User: A histidine sits in a loop between helices rich in arginine and lysine. That is the site on my target, a response regulator transcription factor from Adlercreutzia muris.

Target: MTDAVEKPDPYVIFCAEYDLSPRESEVFRLWVTGHGLKYIQNALFVSESMVKSHLRSIYRKCDTHNRDKIIALFERETGDQG

Starting antibody Fv, numbered sequentially along each chain: VH: QVQLVQSGAEVKKPGASVKVSCKASGYTFTDYAISWVRQAPGQGLEWMGVIYPGVFTDYAQKLQGRVTMTTDTSTSTAYMELRSLRSDDTAVYYCARDPIGKSVVWGQGTTVTVSS VL: DIQMTQSPSSLSASVGDRVTITCRASEDISDYLSWYQQKPGKAPKLLIYAASKLATGVPSRFSGSGSGTDFTLTISSLQPEDFATYYCQQEKGGVTFGQGTKLEIK

In silico complex, binder last:
């Protein structure tokens, strides 16, 4: 008998692993899907300064600001191959 | 092996501009941001801004409009240009590989003197 | 701007002493706080990031604590090479340094 498989939210997995705050996780979701600073400001109703601060914290926690490397970390930590 | 080597000392008159270079070696240049920090004689540290190559630049509010930070990835070099110089811009200017993760590497500093 | 105030501005201590330096933020900065050491004529050196995490190659006698608005750097047993000025830096909203604390031996 196989149990139904319910995938946890991969962003919740990544936040736990990389210690992202709830606000950092919202910024992360938008940034790794290709959105720029202006989009994130409008979507989350936050200032440019706050978006930059959250991104700097994400970069520090991921030890890179390279989007492709962060996406690779995300896929590795969540087991999501597509 | 990671090194940041800055351009030499500059003497400028008020109203002029200065452009300080910071050549990086020993690491993948585009993987790390470059911060700029200055220190006036006998004073503390003042953050000027940071550039994330190909991502964004963030400047100290007090310098907004007078400072431009750029990179040339083909030469692994960062630049900081400060315009409309005043005597209180006299300082040692440092570049640093921004503290992403657990380590920071600093340039040797560039003295900029602004006097009439 | 978020202002960072360090205490004391200077202090004298002997080799072997336990030294503490404090830093207060004008508003909550969570753990977005770093400590730097700077010797005369030299570039600063990162000691502590994220309020309490030890930077690479920094001796374990250095430690950081605090979150929110009140932060402390501790040197558990002062060594001769610890003569320096120490700065805190916040990066929750913009980036600002404290004014510095000069540590003199004897």
């Amino acid at each position: 008998m196989t149990d139904a498989v319910e995938k946890p939210d991969p962003y919740v997995i990544f936040c736990a692993e990389y210690d992202l705050s709830p606000r950092e996780s919202e910024v992360f979701r938008l940034w790794v899907t290709g959105h720029g600073l202006k989009y994130i400001q409008n979507a989350l109703f936050v200032s440019e300064s706050m978006v930059k601060s959250h991104l700097r914290s994400i970069y520090r926690k991921c030890d890179t600001h390279n989007r492709d490397k962060i996406i690779a970390l995300f896929e590795r930590e969540t087991g999501d191959q597509g | 092996q990671v090194q940041l080597v800055q351009s030499g000392a500059e003497v400028k008159k008020p109203g002029a501009s200065v452009k300080v270079s910071c050549k990086a070696s020993g690491y993948t240049f585009t993987d790390y941001a470059i911060s700029w920090v200055r220190q006036a004689p006998g004073q503390g540290l003042e953050w000027m801004g940071v550039i994330y190559p190909g991502v964004f630049t963030d400047y100290a509010q007090k310098l907004q409009g007078r400072v431009t930070m750029t990179t040339d990835t083909s030469t692994s070099t960062a630049y900081m240009e400060l315009r409309s110089l005043r005597s209180d811009d006299t300082a040692v200017y440092y570049c640093a590989r921004d503290p992403i993760g657990k380590s920071v590497v600093w340039g040797q500093g560039t003295t900029v003197t602004v006097s009439s | 701007d978020i202002q960072m105030t360090q205490s004391p501005s200077s202090l004298s201590a002997s080799v072997g002493d336990r030294v503490t330096i404090t830093c207060r933020a004008s508003e909550d900065i969570s753990d977005y706080l770093s400590w730097y050491q700077q010797k005369p004529g030299k570039a600063p050196k990162l000691l502590i990031y994220a309020a309490s995490k030890l930077a690479t190659g920094v001796p374990s006698r250095f430690s950081g604590s605090g979150s929110g608005t009140d932060f402390t750097l501790t040197i558990s047993s002062l060594q001769p090479e610890d003569f320096a000025t120490y700065y805190c830096q916040q990066e929750k909203g913009g980036v600002t340094f404290g004014q510095g604390t000069k540590l003199e031996i004897k």

Expert: All structures and binding changes here are predictions, not measurements. Each variant is compared with the reference, the best design so far.

User: Does binding get worse or better with VH Asp31Lys?

Expert: Much worse, the prediction says. In CDR-H1, Asp31 salt-bridges target Lys69 and hydrogen-bonds through its backbone to target His65. Lysine yields no reliable pose, plausibly through charge repulsion.

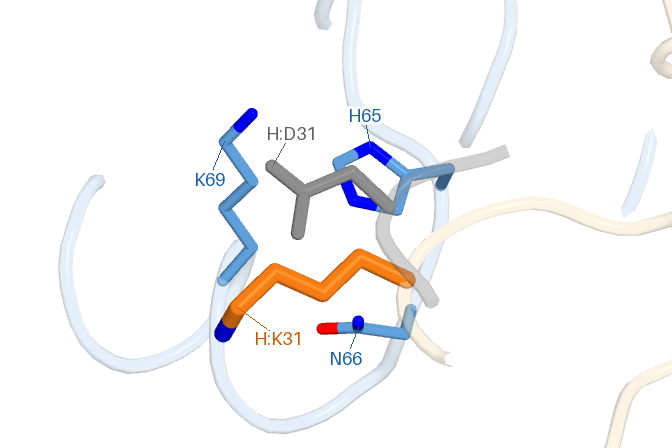
VH Asp31Lys near target His65, Asn66 and Lys69, with the old side chain gray, the new orange and target residues blue. These views use one predicted model apiece and draw its polar contacts as dashes; the discussion ignores those that don't recur across predictions.

User: What would you anticipate from VH Ala33His?

Expert: A steep predicted decline. Ala33 only grazes target His65, and histidine leaves the pose uncertain. The ring may not fit.

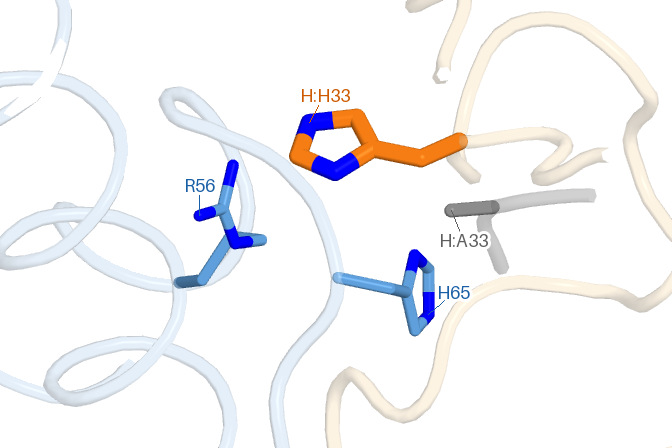
VH Ala33His near target Arg56 and His65.

User: Is VH Ile100Gly worse than the reference?

Expert: No, it's predicted to be better, and becomes the reference. In CDR-H3, isoleucine packs against target Asp63 and Thr64. Glycine merely brushes target Arg60 and Asp63, but VH Pro99 now reaches Thr64. Less bulk may let the loop settle.

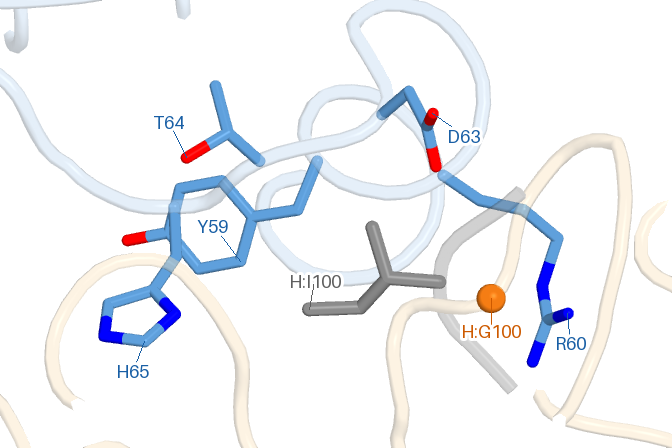
VH Ile100Gly near target Arg60, Asp63 and Thr64.

User: Would VH Thr57Val with VH Gly101Thr lose grip?

Expert: No, the modelled grip stays about the same, so the reference stands. Val57 makes a backbone hydrogen bond to target Lys52, and Thr101 hydrogen-bonds to target Asp63 and the Arg60 backbone. The old residues hardly touch these partners, yet the added bonds bring no clear gain.

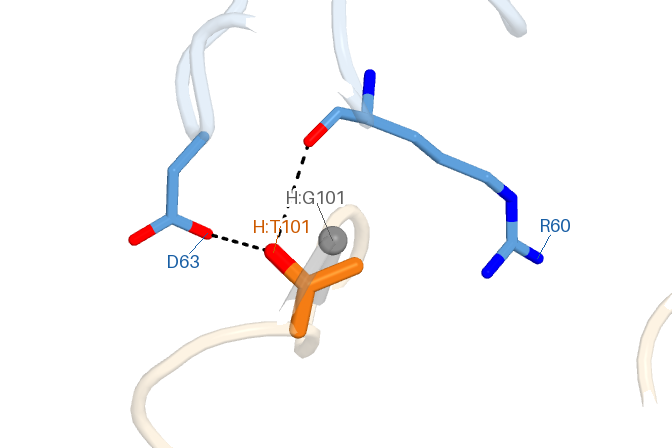
VH Gly101Thr near target Arg60 and Asp63.

User: With VH Thr57Val, VH Pro99Lys and VL Glu91Asp, would binding remain the same?

Expert: No, predicted binding falls sharply, with no dependable pose. In the reference, Pro99 rests against target Tyr59, Arg60 and Thr64, and VL Glu91 salt-bridges Arg60. Lysine near that arginine is a suspect, but isn't tested alone.

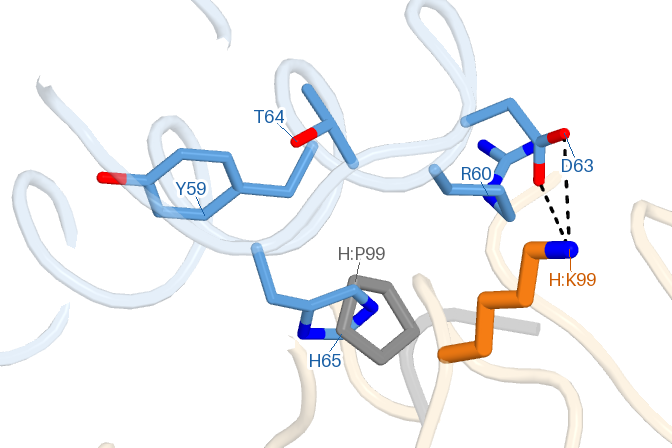
VH Pro99Lys near target Tyr59, Arg60 and Thr64.

User: What's the verdict on VH Pro99Lys with VH Gly101Thr?

Expert: Very unfavourable for predicted binding, again without a trustworthy pose. Thr101 is tolerated in an earlier pairing, so suspicion of Lys99 grows. It replaces a rigid ring with a flexible positive chain beside target Arg60.

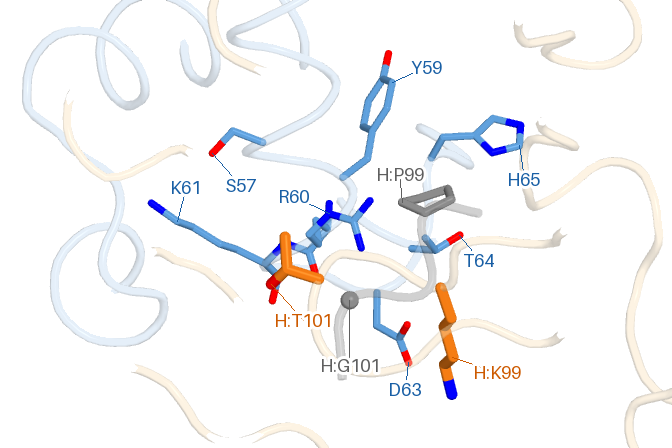
VH Pro99Lys and Gly101Thr laid onto the earlier pose, near target Tyr59, Arg60 and Asp63.

User: Do VH Tyr32Glu, VH Val55Glu and VL Glu91Asp together make binding worse or better?

Expert: Far better, as modelled, and all three carry forward. In CDR-H2, Val55 scarcely meets the target, whereas Glu55 packs against target Trp31 and Asn66 and hydrogen-bonds to Tyr59 and the Arg67 backbone. Glu32 trades tyrosine's contacts with target Asp63 and Thr64 for a hydrogen bond to His65. Asp91 keeps the salt bridge to target Arg60. Added acids plausibly suit this basic surface, though the credit can't be divided.

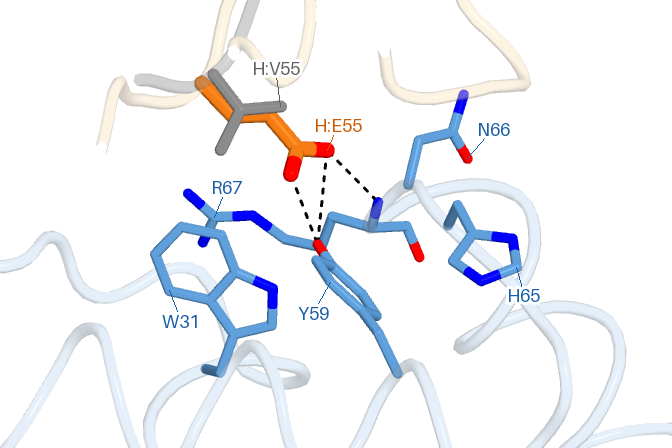
VH Val55Glu near target Trp31, Tyr59, Asn66 and Arg67.

User: What outcome would you expect from VH Gly100Asn?

Expert: A decline in computed binding. Glycine's backbone now hydrogen-bonds to target Arg60. Asparagine packs against Arg60 and His65 instead, while VL Tyr32 loses contact with target Lys61 and VL Asp91 its packing on Arg60. As with isoleucine, a side chain seems to get in the way.

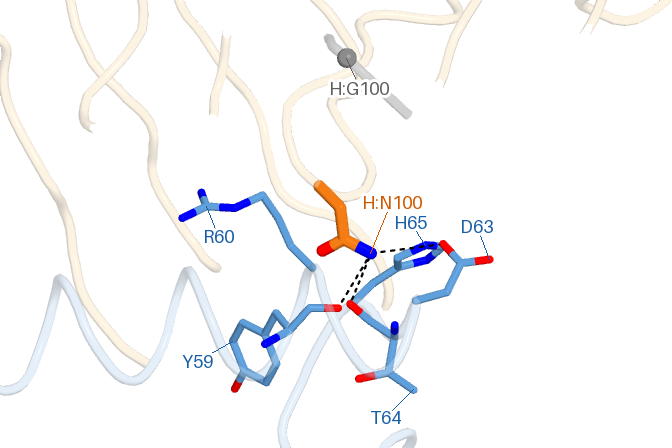
VH Gly100Asn near target Arg60 and His65, with the old binder laid onto the new pose.

User: Is VH Glu55Asp with VL Tyr32Gly worse than the reference?

Expert: Yes, far worse in the prediction. Asp55 keeps both hydrogen bonds but no longer lies against target Trp31 and Asn66. Glycine gives up the tyrosine's packing on target Arg60 and Lys61. Either loss could matter.

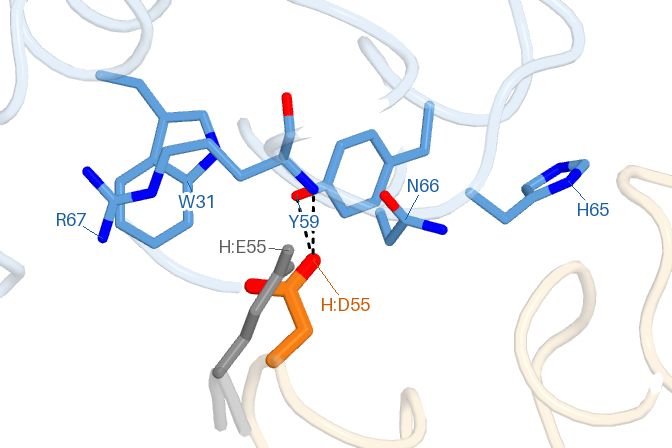
VH Glu55Asp near target Trp31, Tyr59, Asn66 and Arg67.

User: Would VH Asp31Thr loosen the grip?

Expert: No, the predicted grip is about the same, and the reference stays. Threonine still touches target Lys69 but drops the salt bridge and a hydrogen bond to target Asn66. VH Glu32 takes over bridging Lys69, which may compensate.

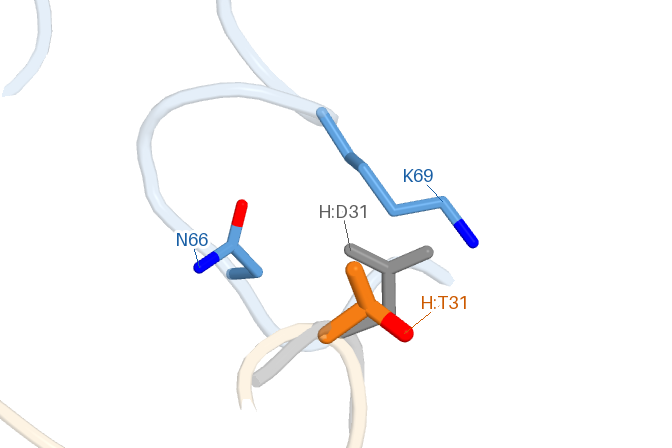
VH Asp31Thr near target Asn66 and Lys69.

User: Would VH Tyr52Glu with VL Gly94Phe leave binding unchanged?

Expert: No, it is expected to drop steeply, and no convincing pose emerges. Tyr52 lies against target Arg56, Tyr59 and His65, while Gly94 just skims Arg56. Losing one ring or crowding in another could be responsible.

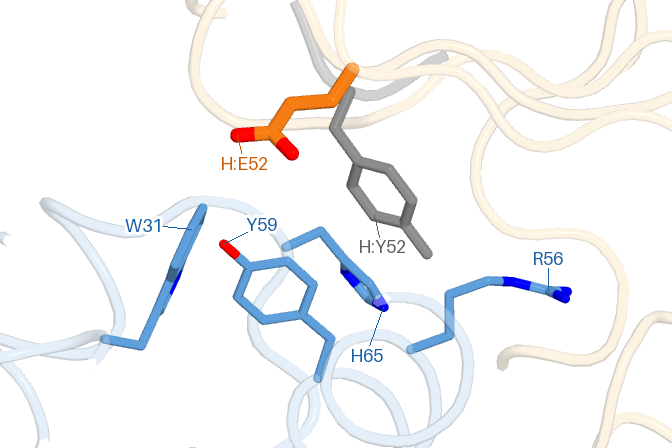
VH Tyr52Glu laid onto the earlier pose, near target Arg56, Tyr59 and His65.

User: And the verdict on VH Asp31Glu with VL Asp91Asn?

Expert: Favourable: predicted binding improves, making this the reference. Glu31 keeps the salt bridge to target Lys69 but loses the bond to Asn66. Asn91 stays against target Arg60 without a salt bridge. These contacts don't explain the gain.

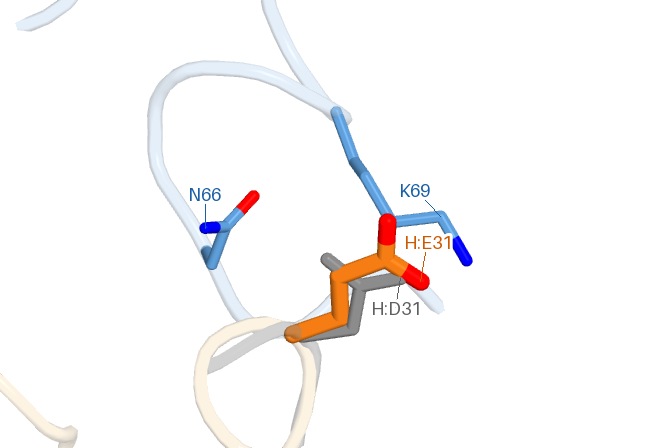
VH Asp31Glu near target Asn66 and Lys69.

User: Is binding worse or better with VH Glu55Ala?

Expert: Far worse, by prediction, with no credible pose. Alanine can neither make glutamate's hydrogen bonds to target Tyr59 and Arg67 nor match its reach toward Trp31. This single mutation suggests Glu55 is an anchor.

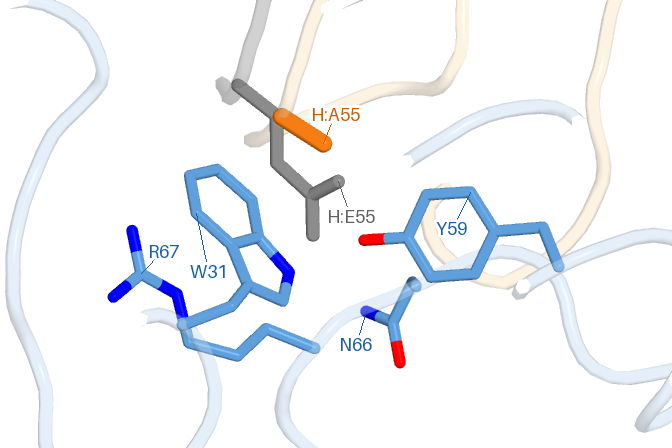
VH Glu55Ala laid onto the earlier pose, near target Trp31, Tyr59, Asn66 and Arg67.

User: What would you anticipate from VH Tyr52Asn with VH Asp98Ser?

Expert: A large predicted decline. Serine removes a like-charge encounter with target Asp63, but Asn52 only brushes target Tyr59 and His65. The pose shifts, and VH Trp47, Val50 and Phe56 all lose target Arg56. The missing ring is the likelier cause.

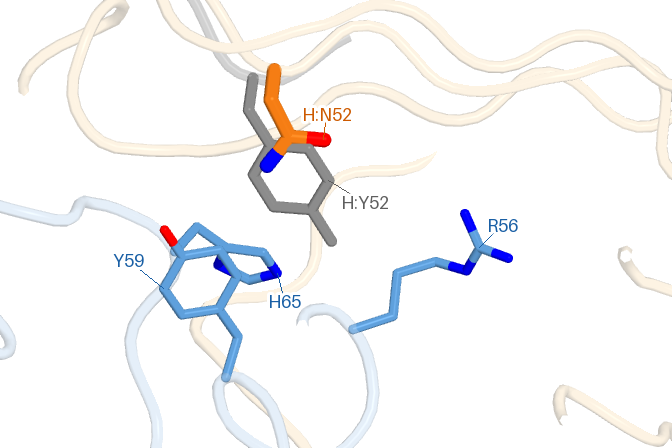
VH Tyr52Asn near target Arg56, Tyr59 and His65.

User: Is VH Thr30Ser with VH Glu32Asn worse than the reference?

Expert: Yes, much worse as computed. Position 30 keeps its backbone bond to target Asn66, and position 32 grazes target His65 either way. Elsewhere, VH Trp47 and Val50 lose target Arg56, and VH Tyr52 loses His65. Reduced negative charge may contribute, but local contacts don't explain it.

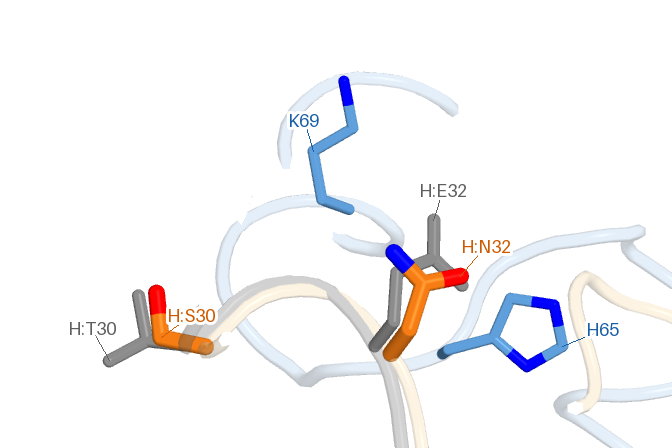
VH Thr30Ser and Glu32Asn near target His65 and Lys69.

User: Would VH Ala33Asp with VH Phe56Ile lose grip?

Expert: Yes, the modelled grip loosens greatly and the pose becomes uncertain. Phe56 nestles among target Trp31, Leu37, Lys52, Leu55, Arg56 and Tyr59, a pocket isoleucine may fill poorly. Aspartate could also crowd position 33, as histidine seems to.

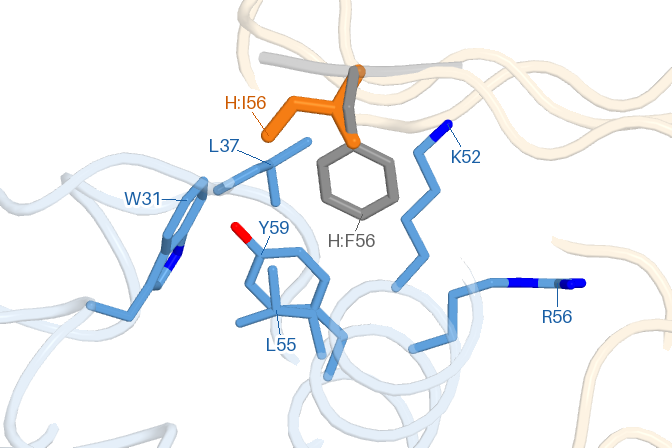
VH Phe56Ile laid onto the earlier pose, near target Trp31, Leu37, Leu55 and Tyr59.

User: Which design is best overall?

Expert: The one with VH Asp31Glu, Tyr32Glu, Val55Glu and Ile100Gly, plus VL Glu91Asn. It is predicted to bind far better than the start, with a confidently modelled interface.

Final design: VH: QVQLVQSGAEVKKPGASVKVSCKASGYTFTEEAISWVRQAPGQGLEWMGVIYPGEFTDYAQKLQGRVTMTTDTSTSTAYMELRSLRSDDTAVYYCARDPGGKSVVWGQGTTVTVSS VL: DIQMTQSPSSLSASVGDRVTITCRASEDISDYLSWYQQKPGKAPKLLIYAASKLATGVPSRFSGSGSGTDFTLTISSLQPEDFATYYCQQNKGGVTFGQGTKLEIK

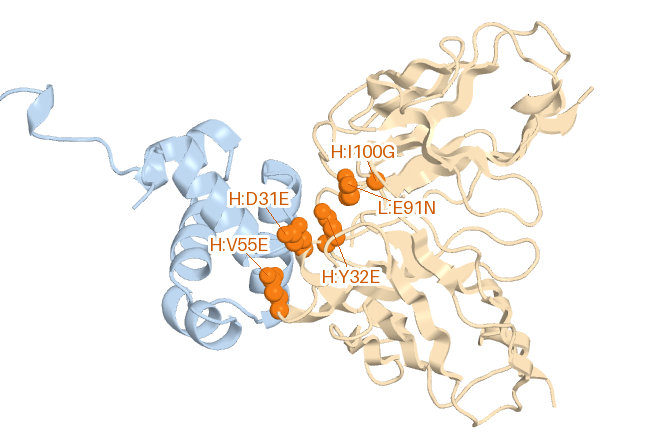
The final complex, target pale blue and binder pale orange, with side chains that differ from the start as orange spheres.

User: So what does this target want?

Expert: The predictions favor an interface centred on CDR-H2: aromatic rings at VH 52 and 56 against target Arg56, Tyr59 and the adjoining pocket, and glutamate at VH 55 for reach and hydrogen bonds. VH Asp58, never varied, salt-bridges Arg56. They favor acids at VH 31 and 32 near target Lys69, though threonine is tolerated at 31. Around target Arg60, they favor VH Pro99, VH Gly100 and VL Tyr32, while VL 91 needs no charge. They argue against lysine at VH 31 or 99, bulk at VH 33 or 100, and removing those rings, although several of these lessons rest on combined mutations.